# Side-chain swaps in a minibinder against a Kaistia glycosyltransferase

The target is a glycosyltransferase family 25 protein from Kaistia, possibly a single domain of it.

Target sequence: MRSVVISLARMEERRTQIADQFGAQGLDFDFLDAFDARQDAHIPVSRYDEAASLARYGAPLKPAEIACYASHYAAWQLCRESGEPLAIFEDDVVLHRGFAEVLQLAASRIERHRLIRLFGKHARKTRDLEQLTSGYRLVRFLHGPIGTQCYCLSPDGAAALLAHADRWSEPVDHYLDRFWLHGLASKAILPYRLEEMDRAKIEGAIGERRQRRRGKAKFRREWTRQTDLAARWLYNLRHWPR

Starting binder: MTAEFTLLRYDADDRFLDRRTVSLPAQPPAPPYRYIPHFPFDGDKYILSPRRSSGRGSNYARASVLVALAREALRRR

Modelled complex:
Amino acid sequence: MRSVVISLARMEERRTQIADQFGAQGLDFDFLDAFDARQDAHIPVSRYDEAASLARYGAPLKPAEIACYASHYAAWQLCRESGEPLAIFEDDVVLHRGFAEVLQLAASRIERHRLIRLFGKHARKTRDLEQLTSGYRLVRFLHGPIGTQCYCLSPDGAAALLAHADRWSEPVDHYLDRFWLHGLASKAILPYRLEEMDRAKIEGAIGERRQRRRGKAKFRREWTRQTDLAARWLYNLRHWPR
Amino acid sequence: MTAEFTLLRYDADDRFLDRRTVSLPAQPPAPPYRYIPHFPFDGDKYILSPRRSSGRGSNYARASVLVALAREALRRR
Repeated sequence: MRSVVISLARMEERRTQIADQFGAQGLDFDFLDAFDARQDAHIPVSRYDEAASLARYGAPLKPAEIACYASHYAAWQLCRESGEPLAIFEDDVVLHRGFAEVLQLAASRIERHRLIRLFGKHARKTRDLEQLTSGYRLVRFLHGPIGTQCYCLSPDGAAALLAHADRWSEPVDHYLDRFWLHGLASKAILPYRLEEMDRAKIEGAIGERRQRRRGKAKFRREWTRQTDLAARWLYNLRHWPR
Repeated sequence: MTAEFTLLRYDADDRFLDRRTVSLPAQPPAPPYRYIPHFPFDGDKYILSPRRSSGRGSNYARASVLVALAREALRRR
């Protein structure tokens, strides 16, 4: 399975650090150039819908969030059109011992499962789908774990994501978690052998700063939240016990 | 020597237009990793990916060099 690391071309030290980690694991990869919000004029900004972002997410996206979305969108385009599965990484990860085995377990299963996460920020309720070697488990999340630091995608999975990503109304990690929309169940291999380098607190601080929204925006976000809860519950009911 | 790349083309609305193989001048050995740049050309967006079968010496470490070579190839008739 081909590995691609989303990385800004100007971040040479970060590129060296992540390349050394892949080398230490005996893993090959390609750098997929990230969109730079400050420099790239060909970011598909016409896909960003600020009004829809206010309604769904409760805030406009930052330029860096739009660029991040564009970078993952390009990874999905590459996956679909190349006709081969991809392991997609951000450049702010730490690979732990055993990661190469986890990646191989995902590679042998990705055509069937279409989306397999190798990292998630939140502990969420799961259902076991398959016991794997070395005590690993393939699971399905009942609620998306947030985070796009590492996930595997089949070409069919990429097509499903692209089919519902014409208009960007939320951060890309929130979009990835909307499996009732795009139809890709949120699957993962546990325990994780990859962690986020920054260990930064969840970006909920942005949402908290926006919690004081007034009027129509607050009402529309709560309506969206309630419809999302219902749709997620219905999806999980329809796909029981998977 | 040349190396083969897959060139994916998208319009301004990110609709897929075509896929083609392009041969670009082989570059000196680079850091152990390959680059997949994206760039605009004549109103379209391009993604340039090394071909899976193109071998170890087919890539170049610097994305800007690959973009320059790909743009020159696109200008030729």

All structures and binding changes here are computed predictions, not measurements.

## Round 1: Tyr10 to Asn, Asp14 to Ala

Problem: Binder Tyr10, on strand 1, packs against target Gln77. Loop residue Asp14 touches target Pro44 and Tyr73 and forms a salt bridge with Arg47. How do smaller side chains compare with the starting design, the current reference?

Solution: The predicted loss is large, and the reference stays. The variant has no reliable pose. Removing an aromatic ring and a charge pair could both hurt, but their effects cannot be separated.

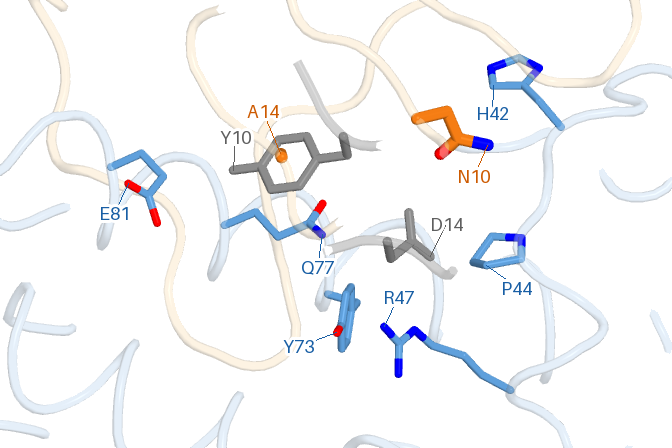
Tyr10 to Asn and Asp14 to Ala, overlaid on the earlier pose near target Arg47, Tyr73 and Gln77, with old side chains gray, new ones orange and target residues blue. Dashes in these pictures mark polar contacts in a single prediction; the text follows the consensus of the predictions, so the two can differ.

## Round 2: Arg19 to Gln

Problem: On binder strand 2, Arg19 hydrogen-bonds to the backbone of target Glu81. What does a shorter, neutral side chain do?

Solution: It brings a predicted gain and becomes the reference. Gln19 only grazes Glu81, so the old hydrogen bond appears dispensable. The contacts do not explain the improvement.

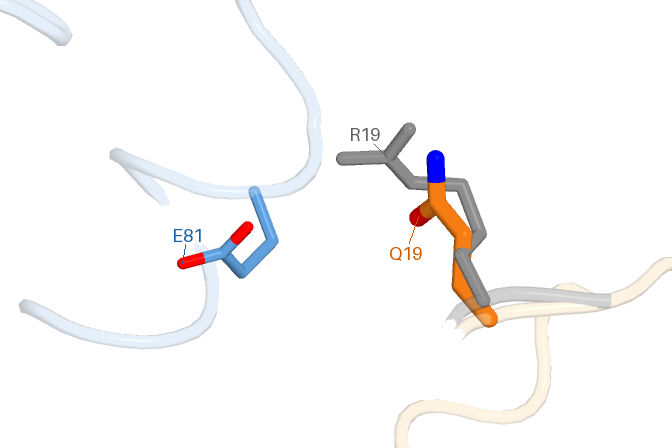
Arg19 to Gln beside target Glu81.

## Round 3: Ala12 to Met, Arg34 to Gly

Problem: Binder loop residue Ala12 brushes target Ser46. Arg34, on strand 3, forms a salt bridge with target Asp30 and backbone hydrogen bonding with Phe31, and lies near the like-charged Arg2. How does this pair of swaps fare?

Solution: A gain is predicted, and both swaps enter the reference. Met12 still hardly meets Ser46. Gly34 keeps the Phe31 pairing and bonds to Asp30 through its backbone. Binder Ile36 now reaches target Val4, while binder Arg52 leaves Glu84. Relieved repulsion or closer packing may help, though neither swap is tested alone here.

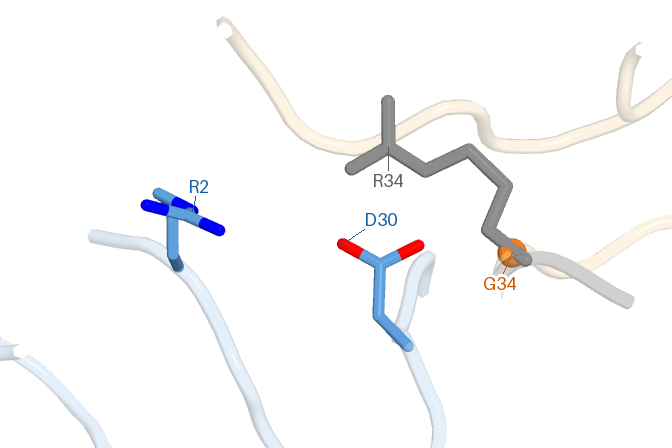
Arg34 to Gly near target Arg2 and Asp30.

## Round 4: Thr6 to Arg, Gly34 to Arg

Problem: Binder Thr6, on strand 1, has no lasting target contact, while Gly34 bonds to target Asp30 and Phe31. What follows from placing arginine at both?

Solution: The result is a large predicted loss, leaving the reference unchanged. No trustworthy pose emerges, so contacts cannot show which arginine matters.

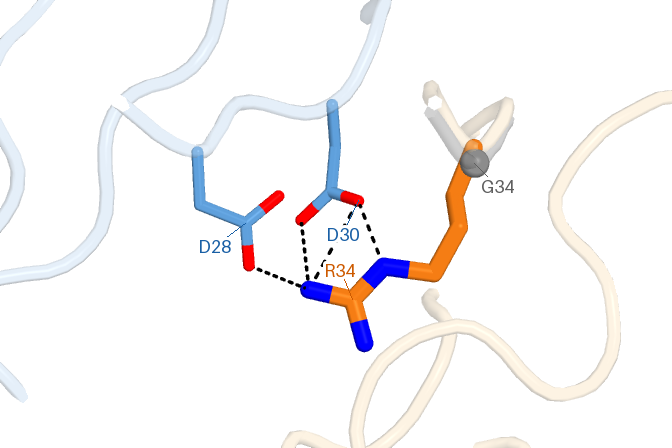
Gly34 to Arg with target Asp28 and Asp30.

## Round 5: Gly34 to Arg

Problem: Binder Gly34 meets target Asp30 and Phe31 through its backbone. What does arginine do by itself?

Solution: It causes a large predicted loss, so Gly34 stays. Arg34 regains the Asp30 salt bridge and keeps the Phe31 pairing. Binder Tyr35 adds packing on target Arg15 and binder Lys45 bonds to Gln77, but Ile36 loses target Val4. In this background, arginine may seat the strand less snugly, outweighing the salt bridge.

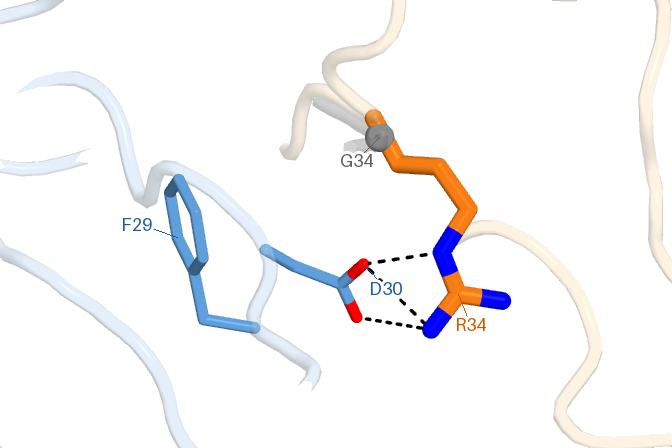
Gly34 to Arg beside target Phe29 and Asp30.

## Round 6: Lys45 to Ser

Problem: Binder Lys45, on strand 4, rests against target His42. How does serine compare?

Solution: Predicted binding shows a loss, and lysine is kept. Ser45 makes no persistent contact, probably because it is too short to reach the target.

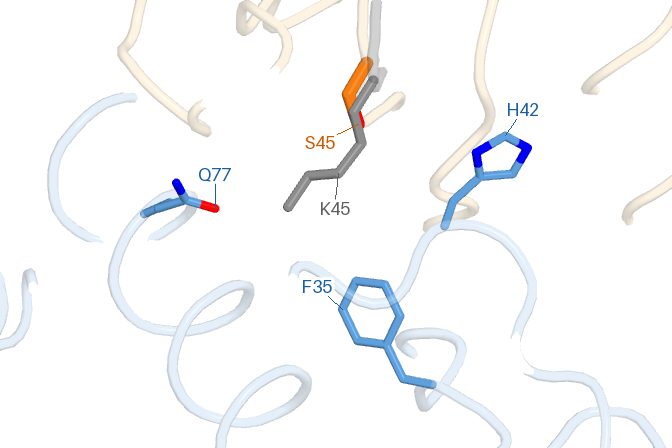
Lys45 to Ser near target Phe35, His42 and Gln77.

## Round 7: Gly34 to Arg, Lys45 to Arg

Problem: Binder Gly34 bonds to target Asp30 and Phe31, and Lys45 lies against His42. What happens with arginine at these positions?

Solution: The reference holds, as the pair gives a large predicted loss. Arg34 forms salt bridges with target Asp28 and Asp30, while Arg45 packs on Phe35 and His42 and bonds to Gln77. Binder Ile36 again loses Val4. Arg34 alone was already costly, and the added contacts do not rescue it.

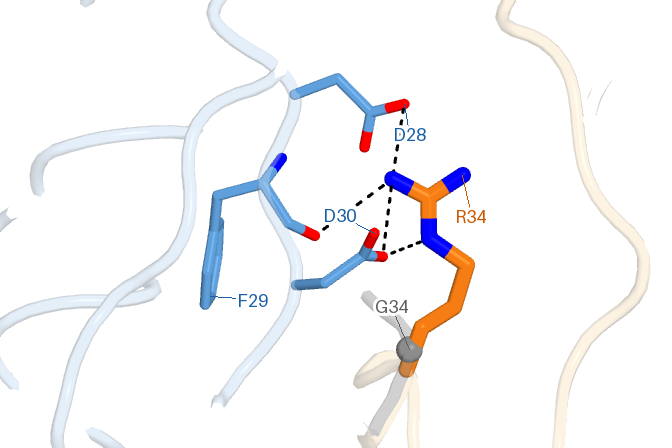
Gly34 to Arg facing target Asp28, Phe29 and Asp30.

## Round 8: Leu8 to Met, Gly34 to Asp, Ser53 to Tyr

Problem: Binder Leu8, on strand 1, packs against target Leu78 and Glu81. Gly34 bonds to Asp30 and Phe31, and loop residue Ser53 skims target Arg2 and Asp28 through Asp30. What do these swaps yield?

Solution: They yield a large predicted loss and are dropped. The pose is too uncertain to read. Asp34 might be repelled by the target's aspartates, but the other swaps could also contribute.

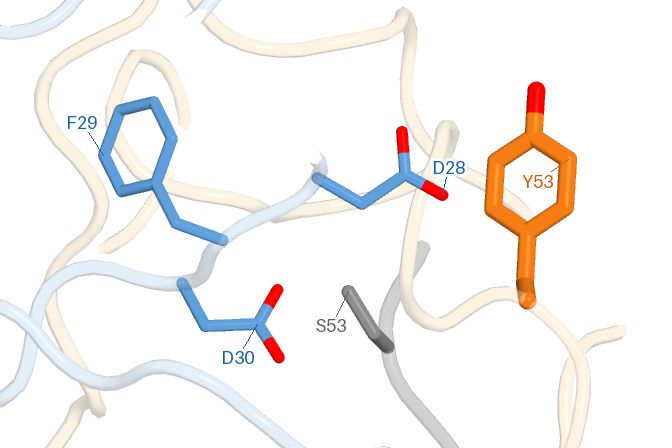
Ser53 to Tyr, overlaid on the earlier pose near target Asp28, Phe29 and Asp30.

## Round 9: Tyr10 to Lys, Arg15 to Lys, Gly34 to Leu

Problem: Binder Tyr10 lies on target Gln77, binder loop residue Arg15 lightly touches target Arg47, and Gly34 bonds to Asp30 and Phe31. Where does this combination land?

Solution: It lands well below the reference, a large predicted loss with no dependable pose, and is discarded. As in round 1, the ring at position 10 is gone, which suggests it matters without isolating it.

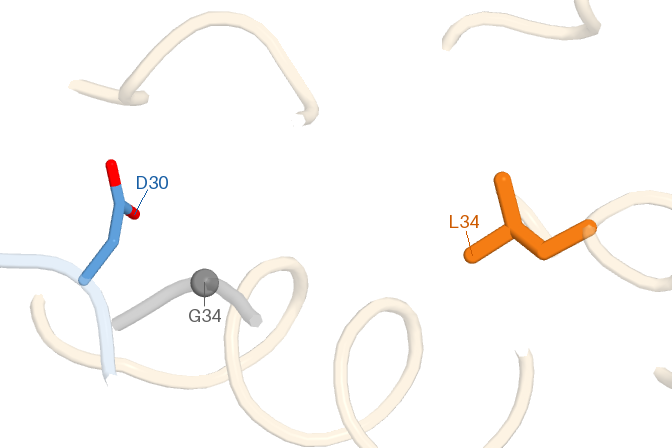
Gly34 to Leu, overlaid on the earlier pose beside target Asp30.

## Round 10: Tyr10 to Phe, Gly34 to Arg, Pro37 to Val

Problem: Binder Tyr10 packs on target Gln77 and Gly34 bonds to Asp30 and Phe31. Pro37, on strand 3, grazes target Asp33. How do these swaps behave together?

Solution: They produce a predicted gain and become the reference. Phe10 covers target Gln77 and Glu81. Arg34 forms salt bridges with Asp28 and Asp30 and bonds to the Phe29 backbone, while Val37 still only brushes Asp33. Binder Ile36 keeps target Val4 and adds Arg2, and binder Asp14 trades packing on Pro44 for Arg47. Binder Tyr33 and His38 lose packing on Phe29 and Asp33, respectively.

Since Arg34 alone was a loss, Phe10, Val37 or both must change the balance. Valine may suit the strand better than proline, which lacks a backbone NH, but neither swap is isolated.

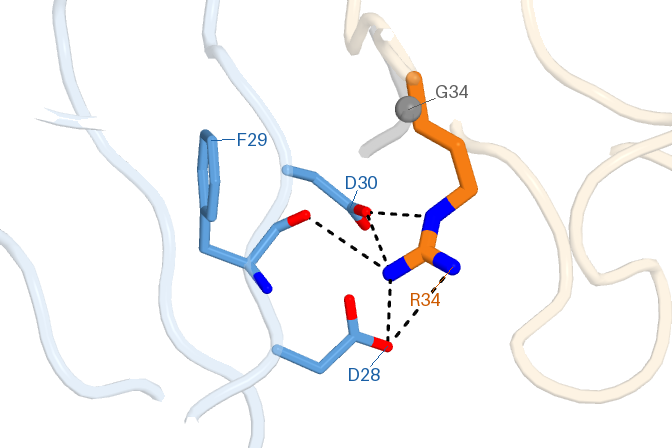
Gly34 to Arg alongside target Asp28, Phe29 and Asp30.

## Round 11: Phe16 to Thr, Lys45 to Leu

Problem: Binder loop residue Phe16 packs on target Glu81, and Lys45 now just grazes Pro44. What is the effect of these replacements?

Solution: A large loss is predicted, so neither is kept. Leu45 finds target Phe35, but Thr16 has no stable contact, and binder Asp13 and Asp14 both release target Arg47. Losing the ring may loosen this loop, though Leu45 could share responsibility.

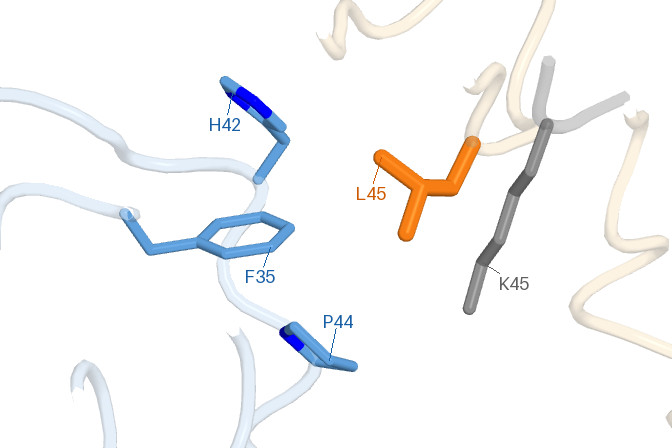
Lys45 to Leu near target Phe35, His42 and Pro44.

## Round 12: Thr6 to Arg, Ser64 to Ala, Ala70 to Val

Problem: Binder Thr6, on strand 1, and Ser64 and Ala70, in the helix, make no sustained target contact. What comes of changing them?

Solution: The variant suffers a large predicted loss and is set aside. Arg6 packs on target Ser82 and forms a salt bridge with Glu84, and binder Gln19 bonds to the Glu81 backbone. Ala64 and Val70 stay off the interface. These contacts do not explain the loss, which may arise within the binder's fold.

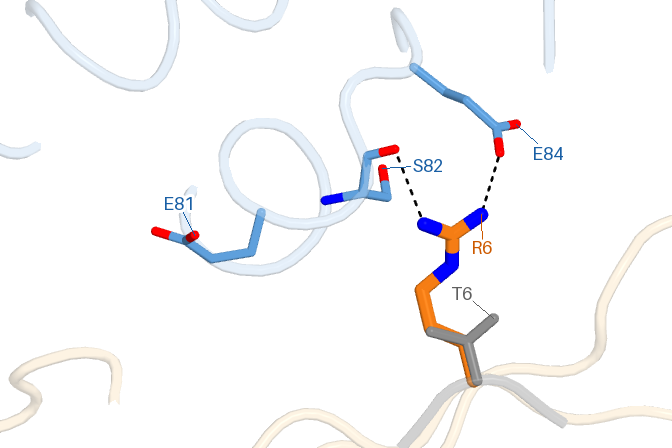
Thr6 to Arg near target Glu81, Ser82 and Glu84.

## Round 13: Arg34 to His, Ile36 to Val

Problem: Binder Arg34 engages target Asp28 through Phe31. Ile36, also on strand 3, packs on target Arg2, Val4, Asp30, Leu32 and Leu78 and pairs with the Phe31 and Asp33 backbone. How do shorter residues compare?

Solution: They give a predicted loss, and the reference stands. Backbone pairing survives and binder Tyr33 regains target Phe29, but His34 forms no salt bridge and Val36 packs only on Leu32 and Leu78. Either reduction could account for the result.

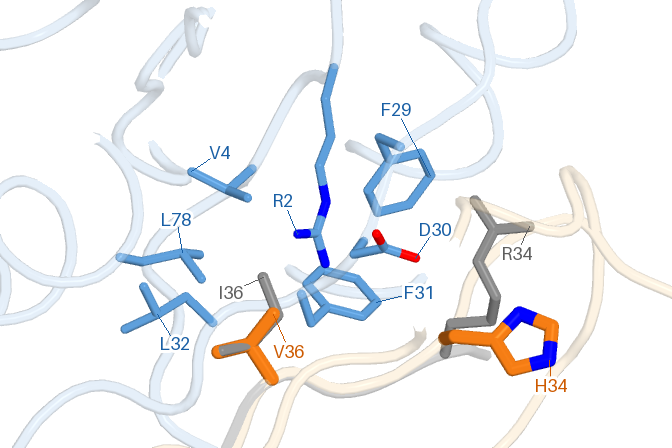
Arg34 to His and Ile36 to Val among target Val4, Asp30, Leu32 and Leu78.

## Round 14: Leu8 to Tyr, Asp14 to Leu, Ile36 to Met

Problem: Binder Leu8 touches target Leu78 and Glu81, Asp14 contacts Tyr73 and pairs with Arg47, and Ile36 sits among Val4, Leu32, Leu78 and their neighbors. What do these swaps do?

Solution: Together they bring a large predicted loss and are not adopted. Tyr8 keeps the same partners. Leu14 packs on target Phe35, Pro44 and Tyr73 and makes a backbone bond to Gln77, but gives up Arg47. Met36 packs only on Val4 and Leu32, and nearby contacts rearrange. The missing salt bridge and thinner packing are both plausible causes.

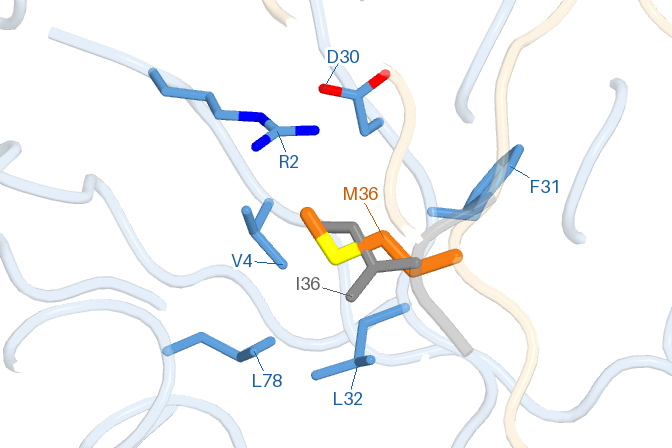
Ile36 to Met among target Val4, Leu32 and Leu78.

## Round 15: Lys45 to Arg

Problem: Binder Lys45 makes glancing contact with target Pro44. How does another positive side chain fare?

Solution: The prediction is a loss, so lysine remains. Arg45 packs on Pro44 and binder Tyr35 on target Arg15, but binder Arg34 loses its bond to the Phe29 backbone. The bulkier group may shift the binder, though the contacts leave this uncertain.

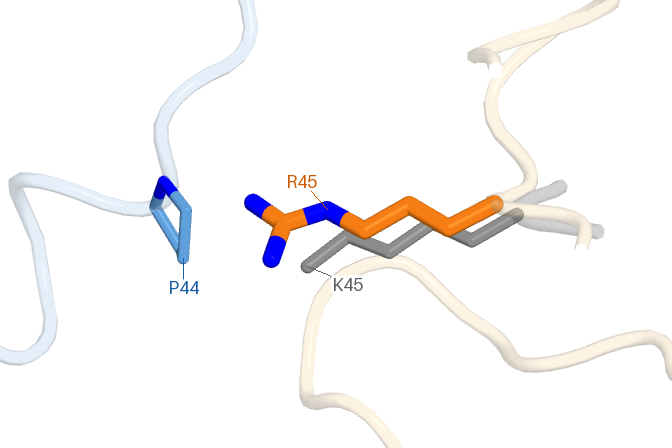
Lys45 to Arg beside target Pro44.

## The final design and what the target wants

The best design comes from round 10, with a large predicted gain over the start and a confidently modelled interface. It carries Tyr10 to Phe, Ala12 to Met, Arg19 to Gln and Pro37 to Val, with Arg34 restored.

Final binder: MTAEFTLLRFDMDDRFLDQRTVSLPAQPPAPPYRYIVHFPFDGDKYILSPRRSSGRGSNYARASVLVALAREALRRR

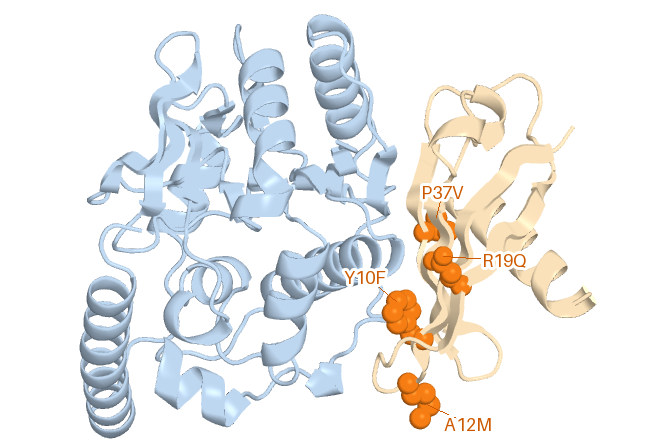
The final complex, with the target pale blue, the binder pale orange and side chains that differ from the start as orange spheres.

The predictions favor a binder strand that pairs with the backbone of target Phe31 and Asp33, with Ile36 filling the hydrophobic patch of Val4, Leu32 and Leu78. Binder Tyr33 and Tyr35 add aromatic packing on Phe31. Position 34 depends on context: arginine facing target Asp28 and Asp30 is favored alongside Phe10 and Val37, while glycine does much better without them.

Along the target helix bearing Gln77, Leu78 and Glu81, the favored designs keep Leu8 and aromatic rings at binder positions 10 and 16. They also keep acidic Asp14 against target Arg47, although these preferences rest on combined swaps. Single swaps support glutamine over arginine at 19, and lysine over serine or arginine at 45.

The predictions argue against stripping those rings, removing the charge at 14 or thinning the packing at 36. They also caution against chasing salt bridges, since several variants gain one and still lose predicted binding.